The target is a two-component system response regulator from an unclassified member of the Deltaproteobacteria, and the sequence used may represent a single domain.

Target sequence: MSKIIIYDADRIIRMLYEMELSELGYDVICSEDVSRCLEMITEAEPDVVVIDRKIGTIDGIDWFSIIRKHFPSLPLILAAAYHLDGSNRQEEIVDFYASKTADLADLKAKISEALNLRR

Starting nanobody (VHH) sequence: QVQLVESGGGLVQAGGSLRLSCAASGATSGLLLMTWFRQAPGKEREFVAAVTWSRGRTTYLPSVKGRFTISRDNAKNTVYLQMSSLKPEDTAVYYCGGLYFDSSSFGDFMDYWGQGTQVTVSS

A model of the two together, with the target as the first chain:
């Protein structure tokens, strides 16, 4: 069963993700505490990590870069509504960008694509 | 912007039933999840039930599971909370919440809340 860690600061958004993605058969772990990501990733051994743009740069710390450095082959997805621009550093570090949409379709598609990278 | 309006609260005797409604109006495209929370005097707001908008998946506070049913009518942008076997400890202001995609917050999801409706369960 594919395991996904998702970092997002909003409790209700985490509830939505857990409900929608578990229905697809994923083992989903959501957290607001990206500061413990290295420990959580080491312990859980997820197949994909999804990070909301806001939490991924909290307090001026670039958690995308930290995770990439410690887990070079772990698929990373940046979740946000828009691309910021064509030279956004976090978008260059991650494997996929997932648009936040009302139906979660893009996030679900990017998770599926990310899982194919693990094979 | 989204407006949420609750109705259906009131006074009911223990063991009784009540149906709450929450109607969403305004810019309601992008609705993802509707929720009910409640707050008794002197307590923190407590999650009660949620339903996903597209698929109708539900989850409940364990102490209300089997007694409360959340449902939705997508055509009317309305969610319901059918409460049965009511107990005095269910006395609270019930708040409807909606999780909504808001592109103006840099592509984040945003909560909207109603003003609440009082439910009072007497012994």
């Amino acid at each position: 069963m594919s395991k996904i860690i998702i970092y997002d600061a909003d409790r209700i958004i985490r509830m939505l993700y857990e409900m929608e993605l578990s229905e697809l058969g994923y083992d989903v772990i959501c957290s607001e505490d990206v500061s413990r990501c290295l420990e959580m990733i080491t312990e859980a051994e997820p197949d994909v990590v999804v990070i909301d743009r806001k939490i991924g740069t909290i307090d001026g710390i670039d958690w995308f870069s930290i995770i990439r450095k410690h887990f070079p082959s772990l698929p990373l997805i940046l979740a946000a509504a828009y691309h910021l621009d064509g030279s956004n550093r976090q978008e260059e570090i991650v494997d996929f960008y997932a648009s936040k949409t009302a139906d979660l379709a893009d996030l679900k598609a990017k998770i599926s694509e990310a899982l194919n990278l693990r094979r | 912007q989204v407006q949420l309006v609750e109705s259906g609260g009131g006074l009911v005797q223990a063991g009784g039933s009540l149906r709450l409604s929450c109607a969403a109006s305004g810019a309601t495209s992008g609705l993802l999840l509707m929720t009910w929370f409640r707050q008794a005097p002197g307590k923190e707001r407590e999650f009660v039930a949620a339903v996903t908008w597209s698929r109708g998946r539900t989850t409940y506070l364990p102490s209300v599971k089997g007694r409360f049913t959340i449902s939705r009518d997508n055509a009317k942008n309305t969610v319901y909370l059918q409460m049965s076997s009511l107990k005095p400890e269910d006395t609270a202001v019930y708040y409807c919440g909606g999780l909504y995609f808001d592109s103006s917050s840099f592509g984040d999801f945003m909560d909207y809340w109603g003003q609440g409706t009082q439910v009072t369960v007497s012994s």

The site comprised a helical surface, with nonpolar Ile12, Ile13, Met15, Leu16 and Met19 beside acidic Glu20 and Glu23, and neighbouring loops bearing Tyr82 and Lys100 to Leu104. Residues were numbered sequentially along each chain, without an antibody numbering scheme. All structures, and all verdicts on whether a swap strengthened, weakened or maintained binding, came from computation rather than measurement. Each design was built on and compared with the template, the best sequence up to that point.

## Design 1: positions 57 and 101

R57L+F101R was predicted to destabilize the complex. In the starting nanobody, Arg57 of CDR2 formed a salt bridge with target Glu23, and Phe101 of CDR3 grazed target Lys100. The variant could not be placed reliably on the target, so its contacts offered no explanation, and neither swap could be singled out.

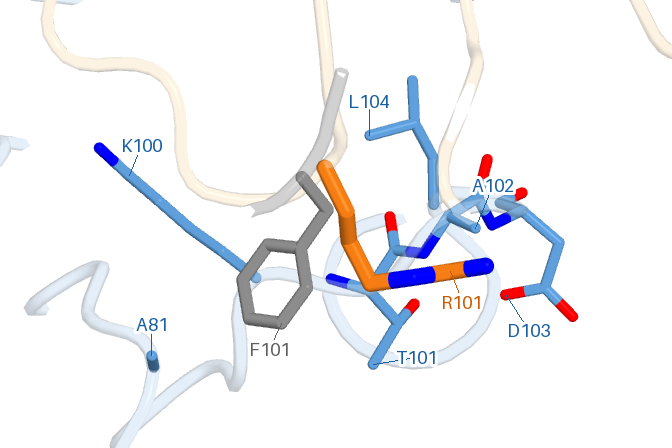
F101R near target Lys100, Thr101 and Ala102, with the variant overlaid on the earlier pose (old side chain gray, new orange, target residues blue). These views use one predicted model apiece and draw its polar contacts as dashes; the text goes by what most predictions agree on, which may be fewer bonds.

## Design 2: positions 32 and 57

L32I+R57I was predicted to stabilize the complex and became the template. In CDR1, Ile32 touched target Leu16 and Ala102, as leucine had. Binder Ile57 gave up the salt bridge but lay against target Met19, Glu20 and Glu23, while binder Arg55 gained a salt bridge to Glu20. Broader packing and the new ion pair may have compensated, although the swaps were not tested separately.

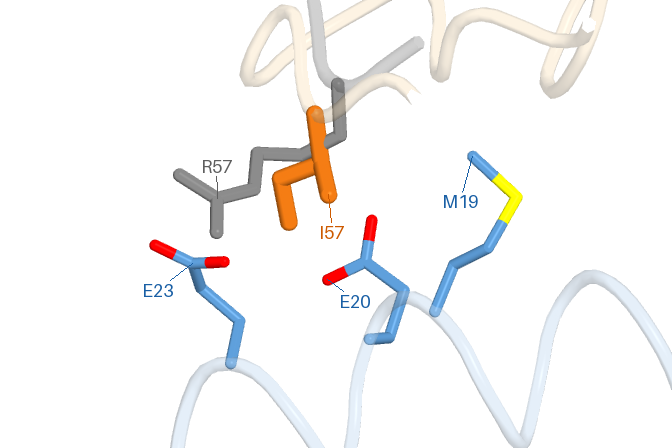
R57I beside target Met19, Glu20 and Glu23.

## Design 3: position 101

The prediction for F101L was a more stable complex, and the swap was carried forward. In the template, binder Phe101 rested on target Ala102; leucine met target Thr101 instead, and binder Asp108 regained a salt bridge with target Lys100. A smaller nonpolar side chain may have let CDR3 settle better against this loop.

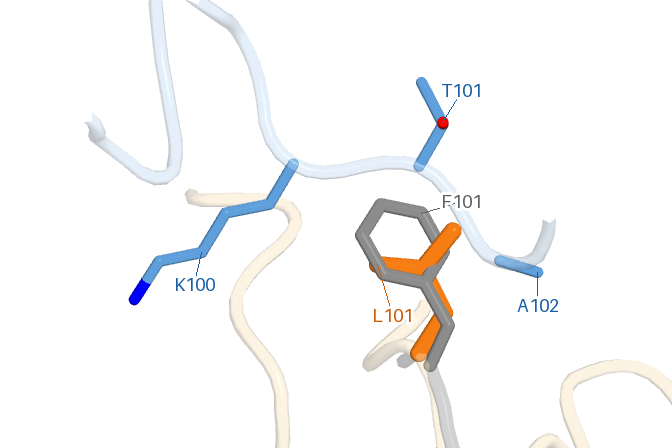
F101L beside target Lys100, Thr101 and Ala102.

## Design 4: position 111

D111I was predicted to add stability and joined the template. Asp111, in CDR3, had touched target Ile12 while lying close to the similarly charged target Asp10. Isoleucine kept the Ile12 contact without that charge, so relief of repulsion was a plausible explanation. Binder Leu33 and Ala50 also gained contact with target Met15.

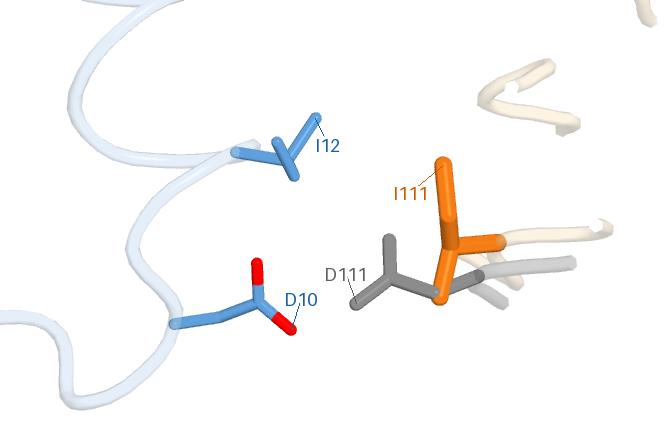
D111I beside target Asp10 and Ile12.

## Design 5: position 101

With L101D, predicted stability fell sharply. In the current template, binder Leu101 spanned target Lys100, Thr101 and Ala102, whereas aspartate reached only Ala102 and formed no salt bridge with the lysine. The position appeared to suit nonpolar packing better than a charged group, which is costly to strip of water.

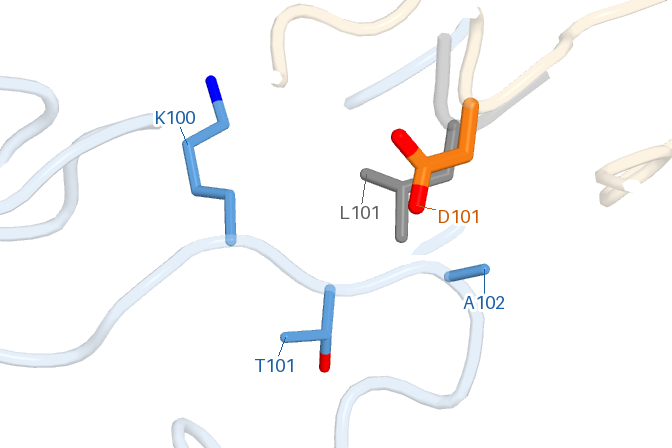
L101D beside target Lys100, Thr101 and Ala102.

## Design 6: positions 33, 54 and 108

L33Y+S54Y+D108T was predicted to destabilize the complex severely. Leu33 of CDR1 had covered target Met15, Leu16 and Met19, Ser54 of CDR2 had no consistent partner, and Asp108 of CDR3 had paired with target Lys54 and Lys100. No dependable binding geometry emerged, leaving the effects of added bulk and lost charge unresolved.

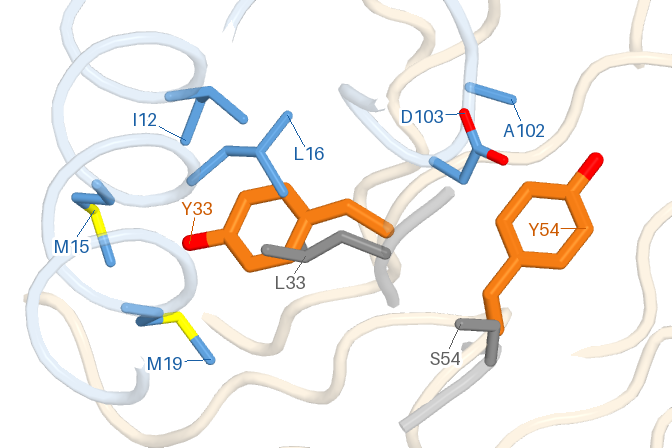
L33Y and S54Y with target Ile12, Met15, Leu16, Met19, Ala102 and Asp103.

## Design 7: position 106

F106L left predicted stability essentially unchanged, and the template was retained. Both side chains at this CDR3 position leaned on target Tyr82, suggesting that the contact did not require an aromatic ring.

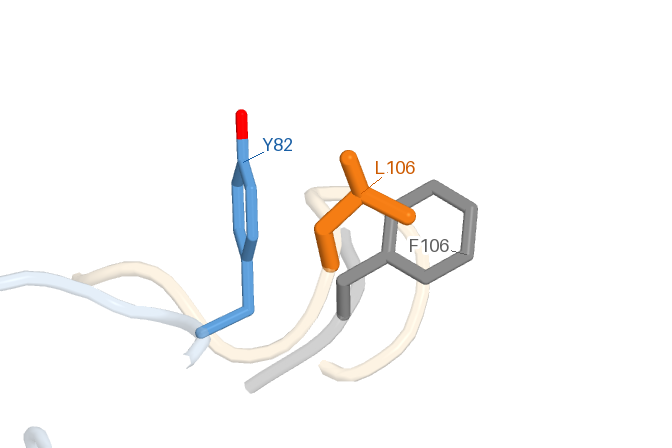
F106L beside target Tyr82.

## Design 8: positions 99 and 109

A large destabilization was predicted for L99R+F109Y, both in CDR3. Binder Leu99 had contacted target Ile12 and Leu16; arginine touched Ile12 and Ile13 and formed a salt bridge with target Asp10, but left Leu16. Binder Tyr109 kept phenylalanine's contacts with target Ile13 and Lys100. Either swap could have been costly by bringing a polar group onto a largely nonpolar surface.

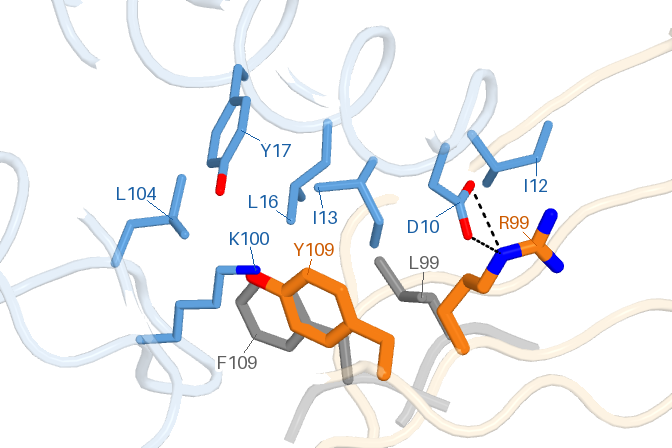
L99R and F109Y with target Asp10, Ile12, Ile13, Leu16 and Lys100.

## Design 9: position 33

L33W made the modelled complex much less stable. Tryptophan retained leucine's contacts with target Met15, Leu16 and Met19 and added Ile12, while binder Ala50 lost Met15. The large ring may have crowded a space that leucine already filled well.

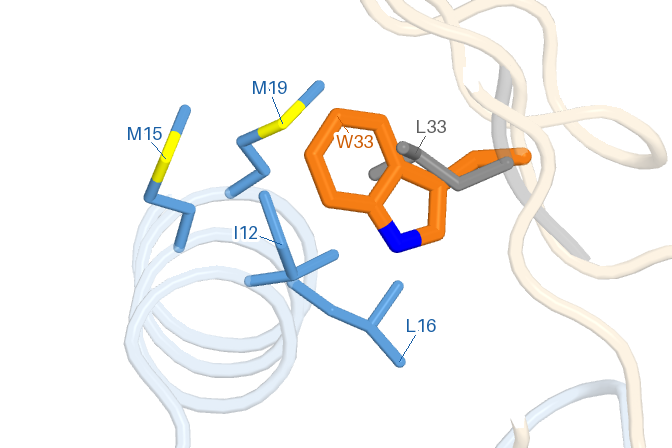
L33W against target Ile12, Met15, Leu16 and Met19.

## Design 10: position 52

T52K, in CDR2, was predicted to destabilize the complex. Like threonine, lysine touched target Met19 and Glu20, and it added salt bridges to Glu20 and Glu23. However, binder Ala50 and Ile57 both lost contact with Met19. The long side chain may have disrupted packing that was worth more than the new ion pairs.

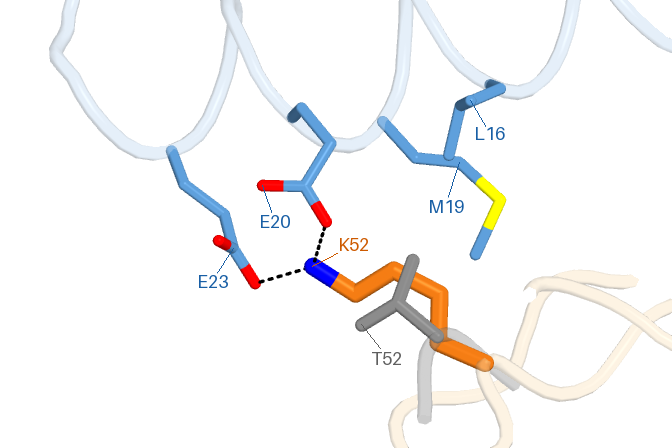
T52K beside target Met19, Glu20 and Glu23.

## Design 11: position 109

For F109K, the computation indicated strong destabilization. Binder Phe109 had lain against target Ile13 and Lys100, but lysine kept only Ile13. Binder Leu33 also lost target Met15, and binder Leu99 shifted from target Leu16 to Ile13, suggesting that the ring supported the surrounding interface.

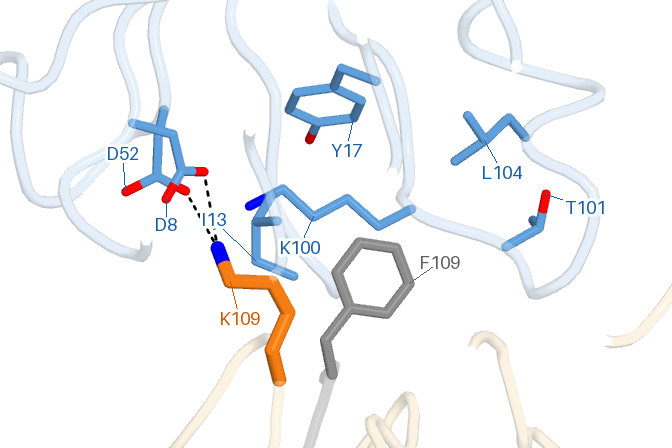
F109K among target Ile13, Tyr17, Lys100 and Leu104.

## Design 12: position 109

F109N was predicted to destabilize the complex substantially. Asparagine also kept only target Ile13, and the neighbouring contacts rearranged just as with lysine. Because asparagine is neutral, charge repulsion alone could not account for both results.

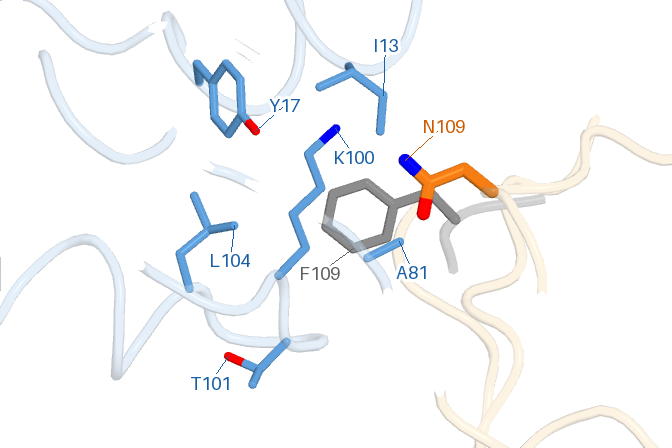
F109N among target Ile13, Tyr17, Lys100 and Leu104.

## Design 13: position 109

A steep drop in predicted stability followed F109G. Glycine only brushed target Asp10 and Ile13, and the same neighbouring contacts disappeared. With no polar side chain introduced, loss of the ring itself seemed the common cause, though glycine could also have loosened CDR3.

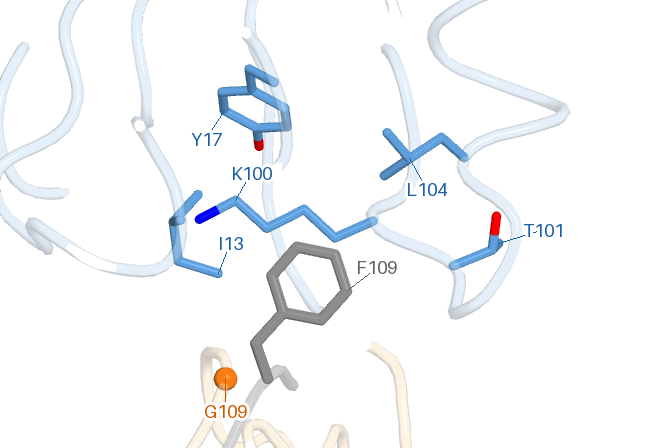
F109G among target Ile13, Tyr17, Lys100 and Leu104.

## Design 14: position 32

I32K was predicted to be strongly destabilizing. Lysine touched target Leu16 and Ala102, as isoleucine had, but gained no salt bridge, and binder Leu101 lost target Lys100. An unpaired charge between two nonpolar residues was a likely liability.

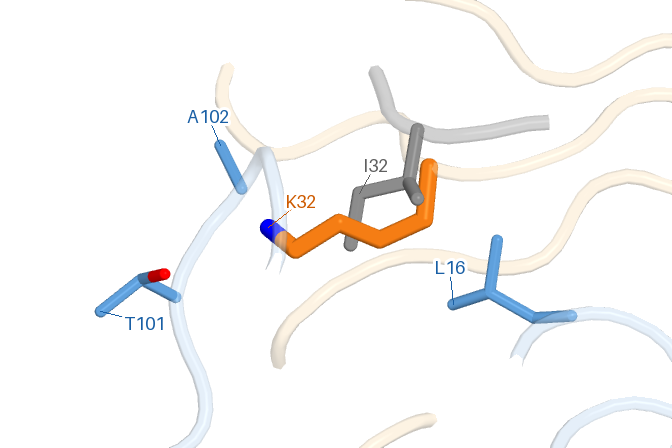
I32K beside target Leu16, Thr101 and Ala102.

## Design 15: position 109

The complex was predicted to be far less stable with F109I. Isoleucine preserved the contacts with target Ile13 and Lys100, yet binder Leu101 came away from target Lys100, Thr101 and Ala102. Nonpolar character was apparently insufficient, and the size and flat shape of phenylalanine probably mattered too.

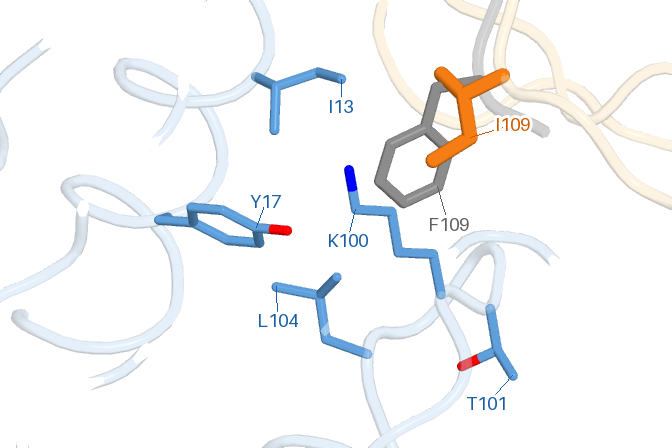
F109I among target Ile13, Tyr17, Lys100 and Leu104.

## Design 16: positions 32, 55 and 111

I32A+R55S+I111Q was predicted to stabilize the complex and became the template. Binder Ala32 still touched target Leu16 and Ala102, and binder Gln111 still touched target Ile12. In CDR2, Arg55 had paired with target Glu20 but lay near the positive target Lys108. Serine removed that like-charge pairing and hydrogen-bonded to Glu20, joined by binder Thr52 and Ser54. This network may have helped, but no swap could be credited individually.

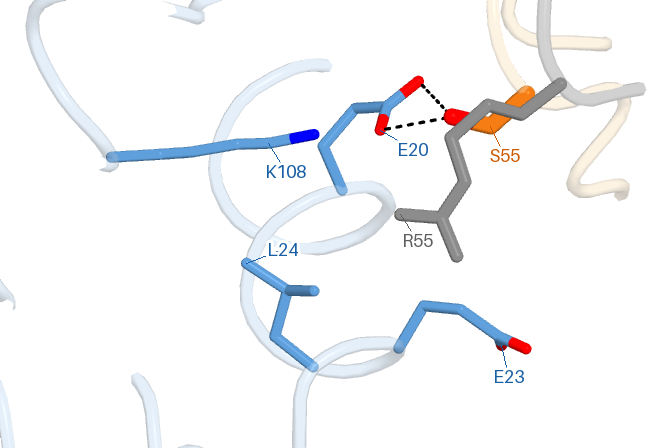
R55S with target Glu20, Glu23, Leu24 and Lys108.

## The resulting nanobody

Design 16 was the best overall. It differed from the start by L32A+R55S+R57I+F101L+D111Q and was predicted, with a confidently modelled interface, to form a far more stable complex.

Final sequence: QVQLVESGGGLVQAGGSLRLSCAASGATSGLALMTWFRQAPGKEREFVAAVTWSSGITTYLPSVKGRFTISRDNAKNTVYLQMSSLKPEDTAVYYCGGLYLDSSSFGDFMQYWGQGTQVTVSS

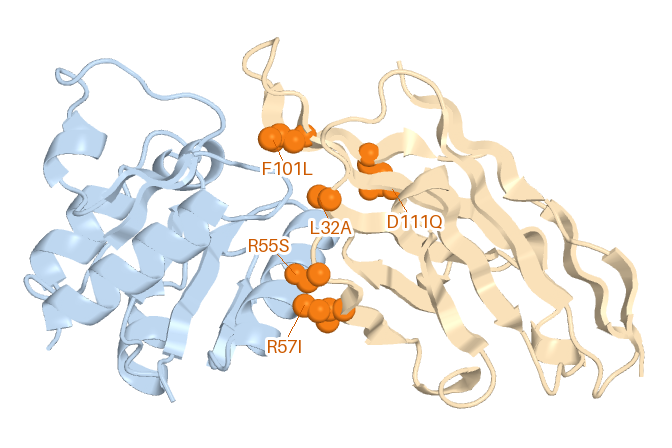
The whole final complex, with the target pale blue, the binder pale orange and the side chains that differ from the start as orange spheres.

## What the target wanted from a binder

The predictions favored close nonpolar packing over target Ile12, Ile13, Met15, Leu16 and Met19, supplied by binder Leu33, Leu99 and Phe109 with framework Phe37 and Phe47. No tested replacement matched phenylalanine at binder position 109. Leucine suited position 101, nonpolar residues as small as alanine served at 32, and 106 accepted leucine or phenylalanine.

Around target Glu20, the favored arrangement was short hydroxyl-bearing side chains at binder positions 52, 54 and 55, flanked by Ile57. Position 111, near target Asp10, fared better uncharged. Binder Asp108 paired with target Lys54 and Lys100, although its contribution was never isolated.

The predictions argued against bulky aromatics at binder position 33, charged residues at 32 and 101, and long basic side chains that gained a salt bridge at the expense of existing packing.